At the heart of this site is a phenylalanine, one of two on the same helix that offer a binder a broad greasy surface. Around them lie strand residues, some greasy and some small and polar, and beyond those a fringe rich in lysine and arginine. The target is the protein component of ribonuclease P from Enterococcus faecalis, part of the enzyme that trims the leading end of precursor transfer RNAs.

Target sequence: MKKSYRVKKEKEFQQVFNKKQSCANRRFVVYVLEKPQQAHFRVGISVGKKIGNAVTRNAVKRKIRASLFQLKDRISPEIDFIVIARPGLEKLSSEEVKANLTHVLNLAKILDVREGIE

The binder is a minibinder of 72 residues, built from three helices with a loop at its start.

Starting design: EDYFEEDNDDRIKRLFFEAYGDEAPELAKEVEEIIKSGNFDEMTPEQWAFLDFYSETSKEVGKLYDKYVKNQ

Co-folded model of the target and the binder:
Amino acid sequence: MKKSYRVKKEKEFQQVFNKKQSCANRRFVVYVLEKPQQAHFRVGISVGKKIGNAVTRNAVKRKIRASLFQLKDRISPEIDFIVIARPGLEKLSSEEVKANLTHVLNLAKILDVREGIE
Amino acid sequence: EDYFEEDNDDRIKRLFFEAYGDEAPELAKEVEEIIKSGNFDEMTPEQWAFLDFYSETSKEVGKLYDKYVKNQ
């Protein structure tokens, strides 16, 4: 994923969390903020210490980024969102990570929305 | 490529807690009660995120989390 697809600034994270619009499944919590007229989505990824050491957390982040890259054309461009990995995710294969991420993004109503509107 | 900024996860956790401000003590009580009761079925997404982050901050809650929640 390109760096421009990432939420980086504290104010940007604050804006997403302050909206307090969230969905969850067994493996993820996601917070969403609508960003009208934004050209492409932006995402923040949180992997906490309960998941494991730095090596484990980085491996989980790579699986999440790979899943987001594969889903990128299906994700609404007019959003910022923060993906929070829940403990237990470190035990999942890349395909299971993608499946759980797909499920929570669908719950959050930011997956395949353009096909439904257009 | 692995794009990982130092302290980003700790920064996101802090910003999460700051977004909840004065609500955080009440959320802490709610999640502590849920852990003790084992009644996880109706937790909100907000309570799940709070529980996961809070378990890293409190050693007592963290131990209970490891025993009753993490392996669910």
């Amino acid at each position: 994923m390109k760096k421009s697809y990432r939420v980086k600034k504290e104010k940007e994270f604050q804006q997403v969390f302050n909206k307090k619009q969230s969905c969850a499944n067994r493996r993820f919590v996601v917070y969403v903020l609508e960003k009208p007229q934004q050209a492409h989505f932006r995402v923040g990824i949180s992997v906490g210490k309960k998941i494991g050491n730095a090596v484990t957390r980085n491996a989980v982040k790579r699986k999440i980024r790979a899943s987001l890259f594969q889903l990128k054309d299906r994700i609404s461009p007019e959003i910022d969102f923060i993906v929070i990995a829940r403990p237990g995710l470190e035990k999942l294969s890349s395909e299971e990570v993608k499946a759980n991420l797909t499920h929570v993004l669908n719950l959050a109503k930011i997956l395949d929305v353009r096909e439904g509107i257009e | 490529e692995d794009y990982f900024e130092e302290d980003n996860d700790d920064r996101i956790k802090r910003l999460f807690f700051e977004a909840y401000g004065d609500e955080a003590p009440e959320l802490a009580k709610e999640v502590e009660e849920i852990i003790k009761s084992g009644n996880f079925d109706e937790m909100t997404p907000e309570q799940w995120a709070f529980l996961d982050f809070y378990s890293e901050t409190s050693k007592e809650v963290g131990k209970l989390y490891d025993k009753y929640v993490k392996n669910q």

The two phenylalanines are the target's Phe13 and Phe17. The structures and the outcomes described here were all computed, not measured, so experiments might show something different. Each candidate was compared with the working design, meaning the best one so far.

The first candidate combined D9S, at the start of the binder's helix 1, with D52I on helix 2. Asp9 had hydrogen-bonded to the backbone of the target's Val47 and paired its charge with Lys61, while Asp52 had formed a salt bridge with Arg86. Tried D9S + D52I; binding to the target rose, per model, and both replacements were carried forward. Ser9 kept the hydrogen bond to Val47 but lost the salt bridge, and Ile52 lay against Ile84 and Arg86. A greasy side chain probably suited Ile84 better than a charged one, though the pair was never split.

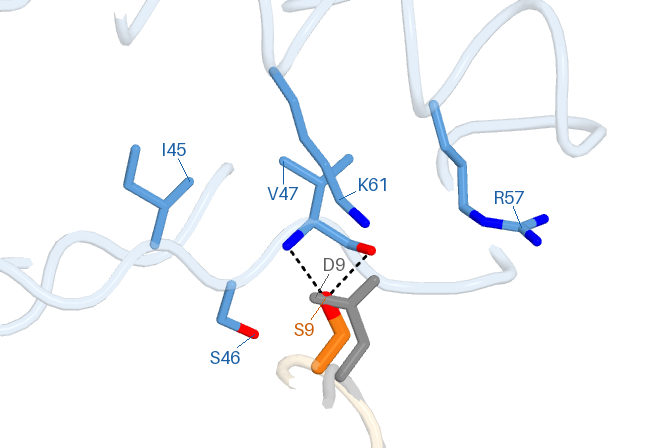
Close-up of D9S, with the old side chain gray, the new one orange and the target's Ile45, Ser46, Val47, Arg57 and Lys61 blue. Each close-up shows one of several predicted models, with close polar atoms joined by dashes; the description keeps to bonds found in a majority of the models.

The next candidate joined E56Y on helix 2 to G62D on helix 3. Glu56 had rested on the target's Gly48 and Lys49 and hydrogen-bonded to the backbone of Lys49; Gly62 had only grazed Lys50. Affinity annotation (E56Y + G62D): a large predicted decline from the working design, which therefore stood. Tyr56 kept just a light touch on Lys50, Asp62 found no lasting partner, and the nearby salt bridge from the binder's Asp66 to Lys50 disappeared. The likeliest reason was the loss of Glu56's negative charge beside two lysines.

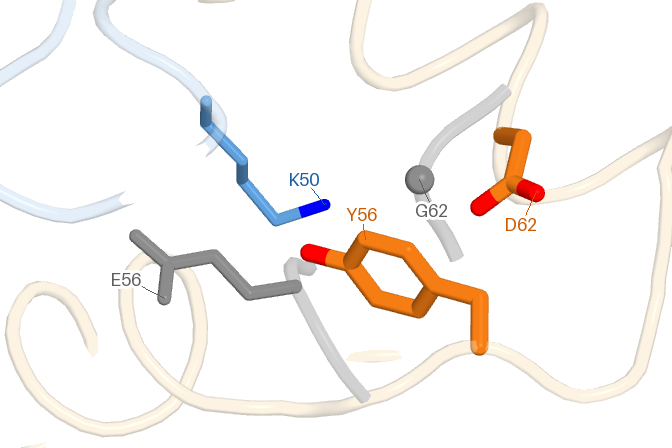
Close-up of E56Y and G62D beside the target's Lys50, with the old binder laid onto the new pose.

I12R and S55K came next. Ile12, on helix 1, had been buried against the target's Phe13, Phe17 and Ser46, and Ser55, on helix 2, had sat against Lys50. In our computational screen, I12R + S55K was predicted to weaken binding greatly, and neither replacement was kept. The model could not place this candidate reliably, so there were no new contacts to read. Plausibly, a charged arginine was a poor exchange for isoleucine between two phenylalanines, and a lysine facing Lys50 may have added repulsion.

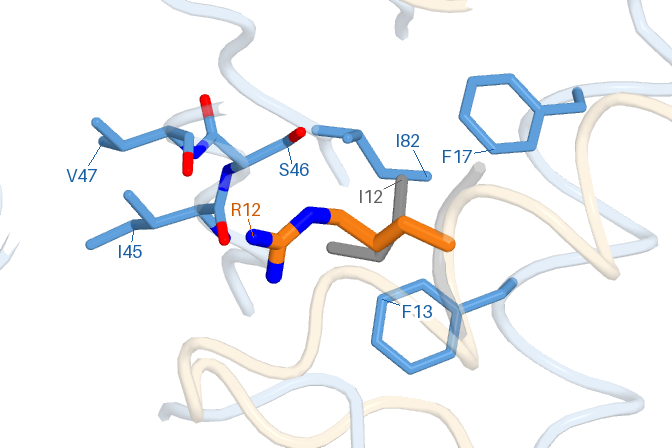
Close-up of I12R near the target's Phe13, Phe17, Ile45, Ser46, Val47 and Ile82, with the variant laid onto the earlier design's pose.

Two neighbors on helix 1 were then replaced together, as L15Y and F16L. Leu15 had covered the target's Glu10, Phe13 and Gln14, and Phe16 had reached Phe17 and Tyr31. L15Y + F16L, within the binding region of the binder, was predicted to disfavor binding to the target strongly, so the working design was unchanged. Yet Tyr15 held all of Leu15's contacts and added Phe17, and Leu16 held both of Phe16's. Elsewhere, Ser9 lost its hydrogen bond to the backbone of Val47. The contacts at the two replaced positions did not explain so large a drop.

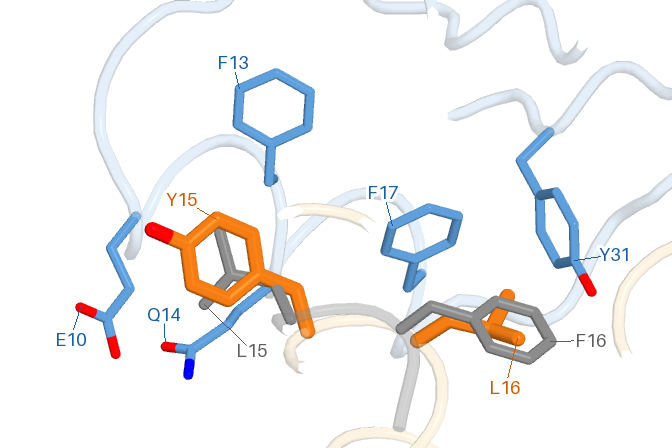
Close-up of L15Y and F16L with the target's Glu10, Phe13, Gln14, Phe17 and Tyr31.

Position 15 returned in the next candidate, as L15A, this time with E18K one turn further along helix 1. Leu15 still had the contacts just described, and Glu18 hydrogen-bonded to the target's Gln14. Tried L15A + E18K; binding to the target rose, per model, and both replacements joined the working design. Ala15 still met Phe13, Gln14 and Phe17, while Lys18 formed a salt bridge with Glu10 and lay along Gln14. The new pairing of opposite charges probably helped, although the small alanine may have contributed too.

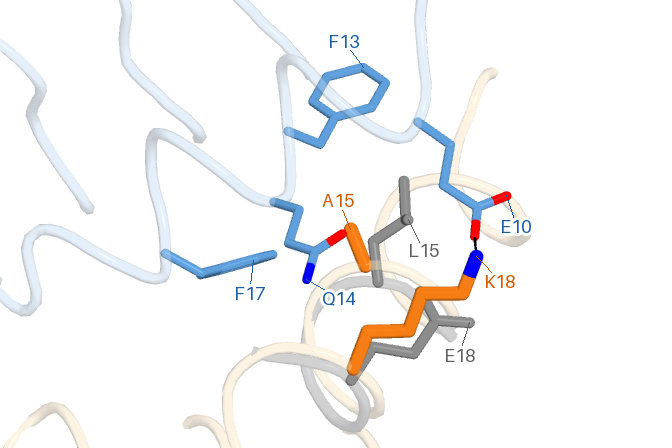
Close-up of L15A and E18K with the target's Glu10, Phe13, Gln14 and Phe17.

E5G, in the opening loop, was paired with G62S on helix 3. Glu5 had formed a salt bridge with the target's Arg6, whereas Gly62 still only skimmed Lys50. Affinity annotation (E5G + G62S): a predicted improvement over the working design, and both replacements were kept. Gly5 was left with a faint contact to Arg65, and Ser62 gained a hydrogen bond to Lys50. That new polar contact may have outweighed the lost salt bridge, but the pair was not separated.

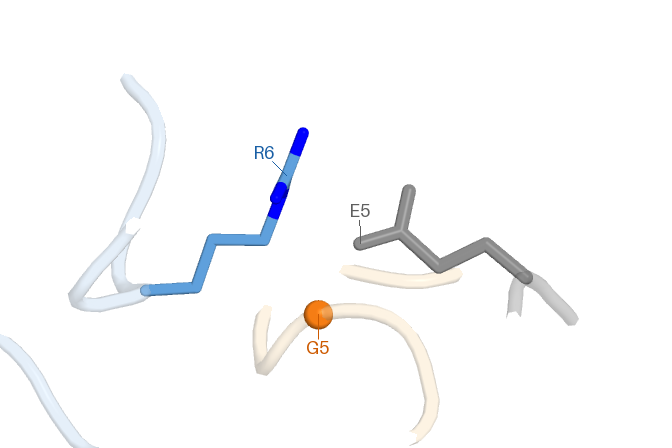
Close-up of E5G beside the target's Arg6, with the old binder laid onto the new pose.

The next candidate shortened two acids, with E6D in the loop and E56D on helix 2. Glu6 had no lasting contact with the target; Glu56 still held Gly48, Lys49 and the latter's backbone. In our computational screen, E6D + E56D was predicted to weaken binding, and the working design stayed in place. Asp6 was as idle as Glu6. Asp56 kept its packing against Lys49 but lost Gly48 and the hydrogen bond, perhaps because its side chain was too short to reach them.

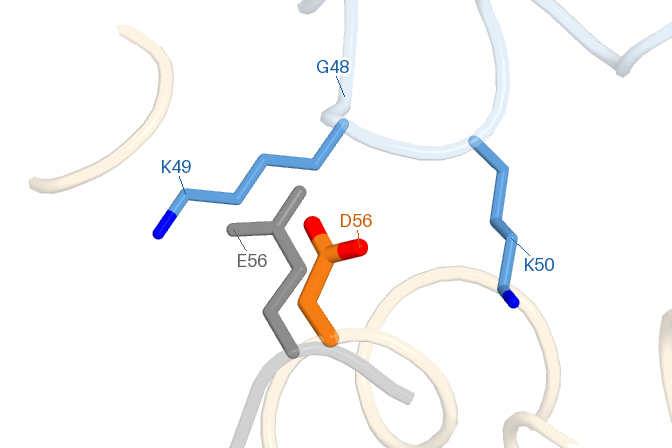
Close-up of E56D with the target's Gly48, Lys49 and Lys50.

E56D was tried again, now beside E46D, also on helix 2. Glu46 had lightly brushed the target's Lys20, Ser22 and Tyr31, and Glu56 had its usual contacts. E46D + E56D, within the binding region of the binder, was predicted to disfavor binding to the target, and neither replacement was adopted. Asp46 gained a hydrogen bond to Tyr31, but the binder's Tyr20 lost its own to the same residue. Asp56 again kept only Lys49, so its shorter reach remained a reasonable suspect.

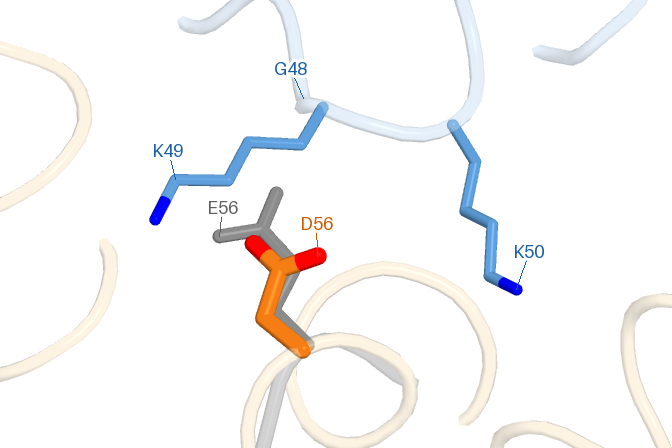
Close-up of E56D, tried here alongside E46D, with the target's Gly48, Lys49 and Lys50.

Helix 2 was probed at two greasy positions with P45A and F53L. Pro45 had sat on the target's Ser22, Cys23 and Ala24, and Phe53 on Phe17, Ser46 and Ile84. Tried P45A + F53L; binding to the target held about steady, per model, so the working design was retained. Ala45 kept all three of its neighbors. Leu53 touched the same residues as Phe53, but more lightly, while the binder's Ile52 gained Pro87. Both new side chains were still greasy, which may be why little changed.

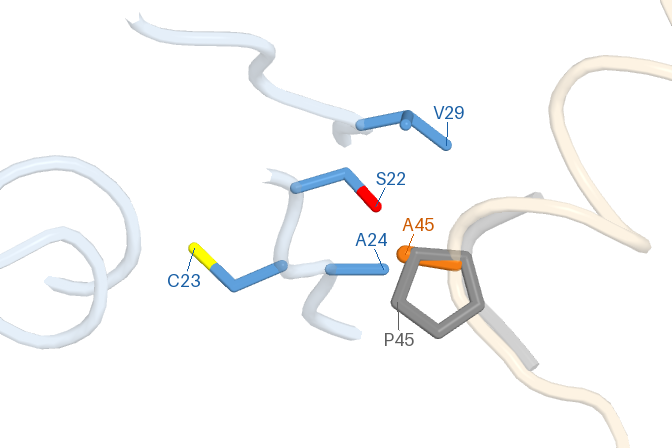
Close-up of P45A with the target's Ser22, Cys23, Ala24 and Val29.

N8E, in the loop just before helix 1, was combined with E56D. Asn8 had rested on the target's Phe13, and Glu56 had its contacts with Gly48 and Lys49. Affinity annotation (N8E + E56D): a predicted decline from the working design, which was left as it was. Glu8 did well on paper, with a salt bridge to Arg6, packing on Gly44 and Ile45, and a hydrogen bond to the backbone of Ile45. Asp56 once more lost Gly48 and its hydrogen bond. The contacts gained at position 8 evidently did not make up for whatever was lost.

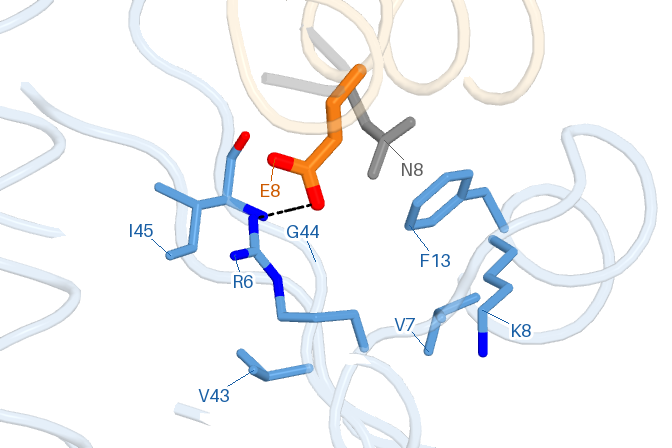
Close-up of N8E with the target's Arg6, Val7, Lys8, Phe13, Val43, Gly44 and Ile45.

Y3E, near the start of the loop, was also tested with E56D. Tyr3 had made only passing contact with the target's Lys2 and Arg6; Glu56 was as before. In our computational screen, Y3E + E56D was predicted to weaken binding, and both replacements were dropped. Glu3 found no lasting partner, despite the positive charges nearby, and Asp56 showed the same shortfall as before. With so little at stake at position 3, the shortened acid was the likelier cause, though this was not isolated.

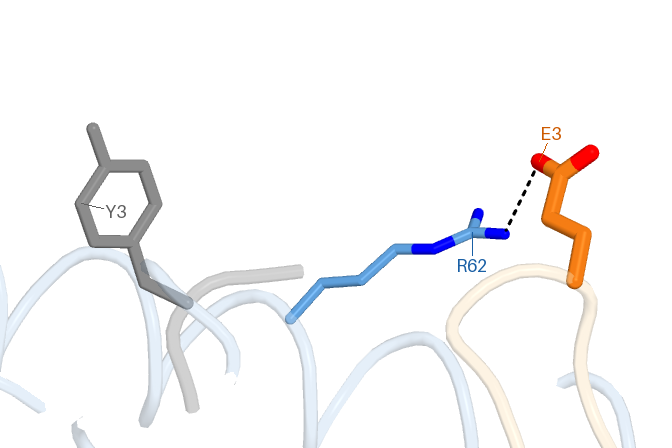
Close-up of Y3E near the target's Arg62, with the old binder laid onto the new pose.

E46K reversed a charge on helix 2, while F53M replaced an aromatic ring with a flexible greasy chain. Glu46 had only light contacts with Lys20, Ser22 and Tyr31, and Phe53 covered Phe17, Ser46 and Ile84. E46K + F53M, within the binding region of the binder, was predicted to have a roughly neutral influence on binding to the target, and the working design carried on. Lys46 still brushed Ser22 and Tyr31, and Met53 kept Ile84 alone. Methionine's greasy character may have been enough there.

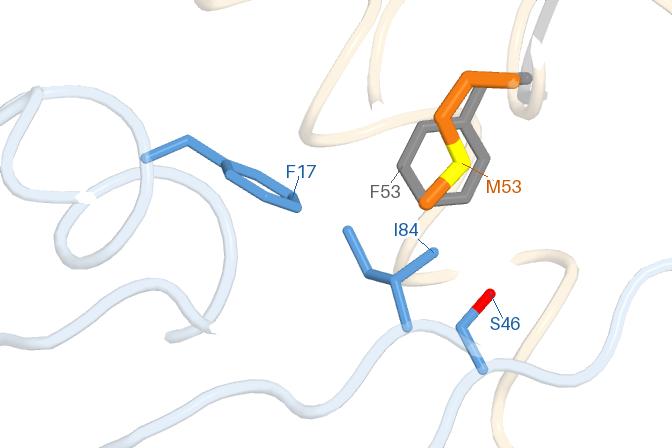
Close-up of F53M with the target's Phe17, Ser46 and Ile84.

Next came E6Y in the loop and Y68I on helix 3. Glu6 had no lasting contact, and Tyr68 lay against the target's Pro87. Tried E6Y + Y68I; binding to the target held about steady, per model, and the working design was not altered. Tyr6 made no lasting contact either, and Ile68 let go of Pro87, which the binder's Trp48 then took up. That substitution of one aromatic contact for another may have evened things out.

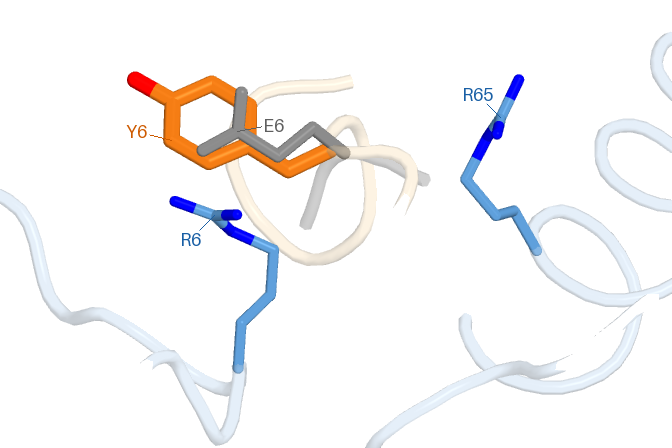
Close-up of E6Y with the target's Arg6 and Arg65.

Y3D was joined to E56W. Tyr3 had its slight contacts with Lys2 and Arg6, and Glu56 its place at Gly48 and Lys49. Affinity annotation (Y3D + E56W): a large predicted decline from the working design, which stood. Asp3 just reached Arg6. Trp56 stayed on Gly48 but lost Lys49 altogether, and the binder's Phe4 came away from Arg65. A bulky neutral side chain was probably a poor substitute for an acid beside Lys49.

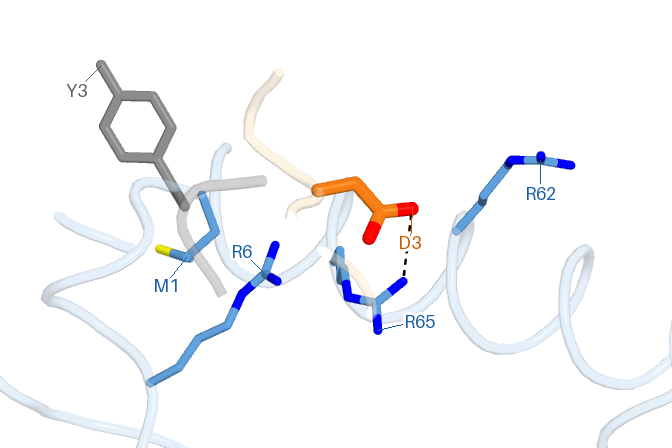
Close-up of Y3D with the target's Met1, Arg6, Arg62 and Arg65, the old binder laid onto the new pose.

Two loop positions followed, with G5S and N8F. Gly5 had a faint contact with the target's Arg65, and Asn8 rested on Phe13. In our computational screen, G5S + N8F was predicted to leave binding about unchanged, so neither was taken up. Ser5 was no closer to Arg65 than glycine had been, and Phe8 swapped Phe13 for Arg6 and Lys8. One set of contacts seems simply to have replaced another.

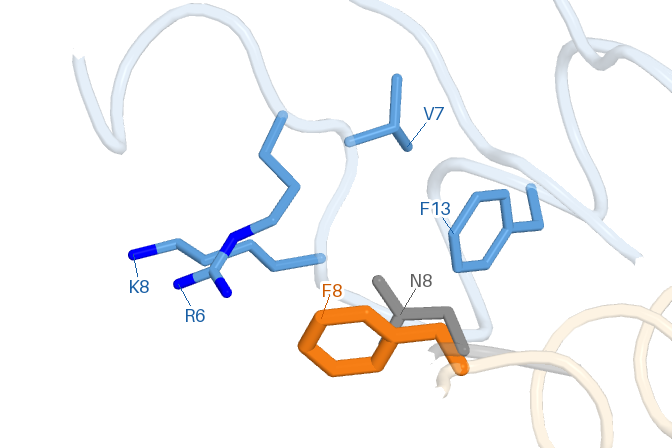
Close-up of N8F with the target's Arg6, Val7, Lys8 and Phe13.

F4D put an acid into the loop, and F53W enlarged the ring on helix 2. Phe4 had packed against the target's Ile45 and Arg65, and Phe53 against Phe17, Ser46 and Ile84. F4D + F53W, within the binding region of the binder, was predicted to disfavor binding to the target strongly, and the working design was kept. Asp4 gained a salt bridge with Arg6 but gave up Ile45 and Arg65; Trp53 held only Ile84. Losing a greasy side chain at position 4 probably cost more than the new charge pair returned.

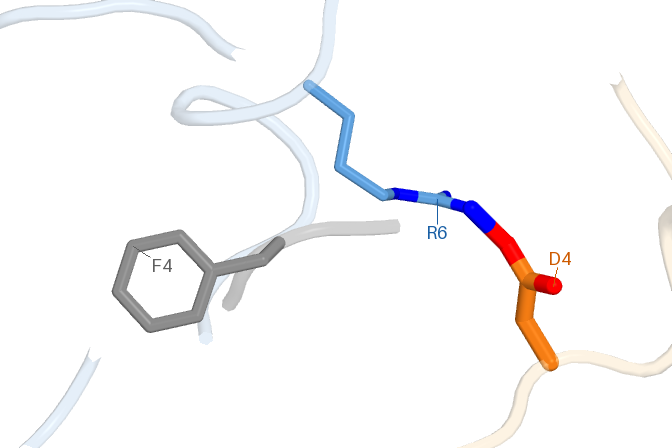
Close-up of F4D beside the target's Arg6, with the old binder laid onto the new pose.

Position 4 was tried again as F4Y, together with E6K. Phe4 still held Ile45 and Arg65, and Glu6 still had no lasting contact. Tried F4Y + E6K; binding to the target held about steady, per model, and neither replacement was carried forward. Tyr4 moved onto Lys8, and Lys6 came just within reach of Arg65. Tyrosine kept an aromatic ring at position 4, which may be why it was tolerated.

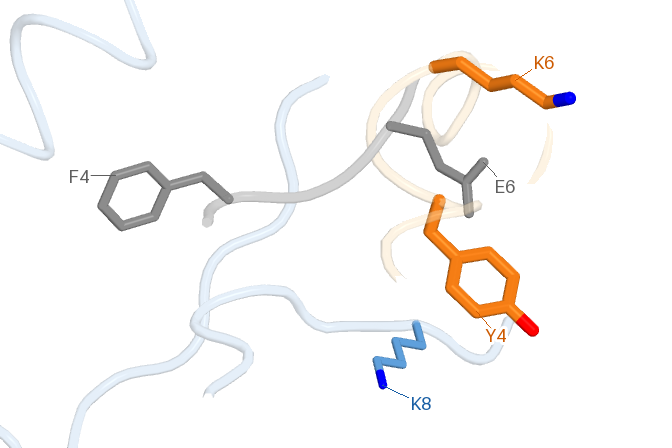
Close-up of F4Y and E6K near the target's Lys8, with the old binder laid onto the new pose.

D2E and G5Q changed the loop once more. Asp2 had no lasting contact in the working design, and Gly5 had its faint one with Arg65. Affinity annotation (D2E + G5Q): no clear predicted departure from the working design, which remained. Neither Glu2 nor Gln5 settled on a target residue, although Phe4 lost Arg65. With so little contact at either position before or after, a small effect was unsurprising.

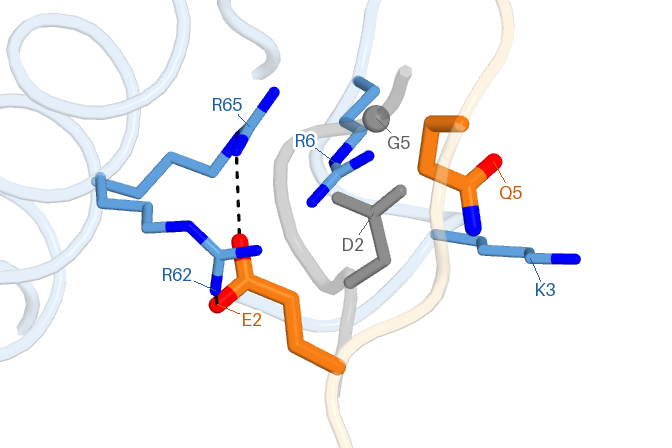
Close-up of D2E and G5Q near the target's Lys3, Arg6, Arg62 and Arg65, with the old binder laid onto the new pose.

R11Y and E23I, both on helix 1, formed the last candidate. Arg11 had lain against the target's Phe13, and Glu23 had formed a salt bridge with Lys20. In our computational screen, R11Y + E23I was predicted to leave binding about unchanged, and neither was adopted. Tyr11 kept Phe13, while Ile23 lost Lys20 and gained nothing lasting. The salt bridge at the edge of the site was apparently worth little.

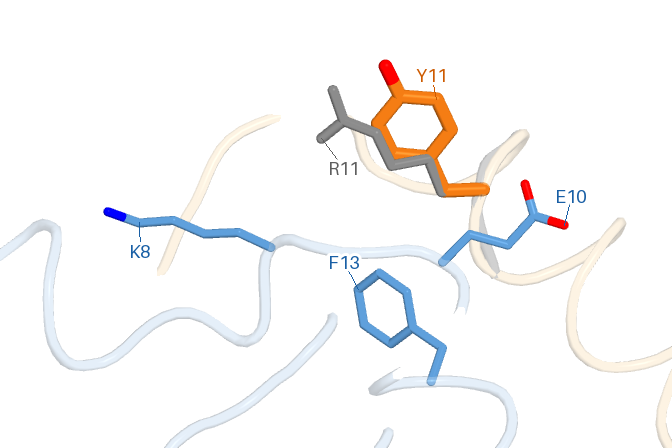
Close-up of R11Y with the target's Lys8, Glu10 and Phe13.

The best design overall was therefore the one carrying D9S, D52I, L15A, E18K, E5G and G62S, predicted to bind far better than the starting design.

Final design: EDYFGEDNSDRIKRAFFKAYGDEAPELAKEVEEIIKSGNFDEMTPEQWAFLIFYSETSKEVSKLYDKYVKNQ

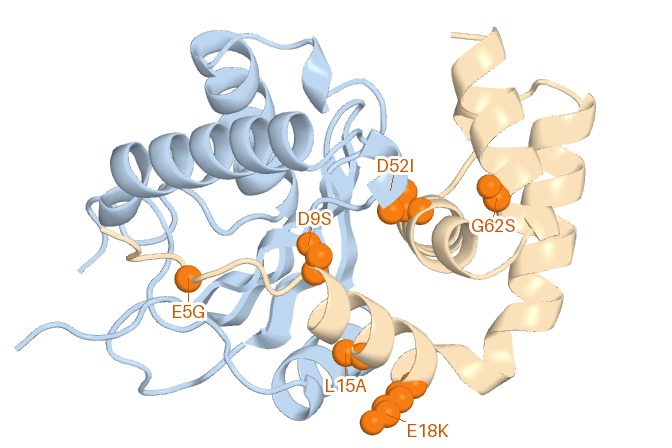
The whole final complex, with the target pale blue, the binder pale orange and the side chains that differ from the start shown as orange spheres.

What does this target want from a binder? The predictions favor a greasy face on helix 1, where Ile12 fills the space around Phe13 and Phe17; arginine there, tested alongside S55K, fared far worse. Beside it, position 15 did well as a small alanine and badly as tyrosine, though each came with a partner. At position 18, a lysine can answer the target's Glu10.

On helix 2, the predictions favor greasy side chains at 52 and 53, near Ile84. Leucine and methionine were tolerated at 53, while tryptophan was seen only beside F4D. Position 56 appears to want glutamate in full: aspartate, tyrosine and tryptophan all appeared in weaker candidates, always with a partner. On helix 3, a small polar serine at 62 looks preferable to aspartate, again with that doubt.

In the loop, position 4 favors an aromatic ring over an acid, even with arginines close by. Positions 2 and 6 look forgiving. The general caution is to avoid placing charge in the greasy center, and not to assume that a new salt bridge at the rim will repay contacts lost elsewhere.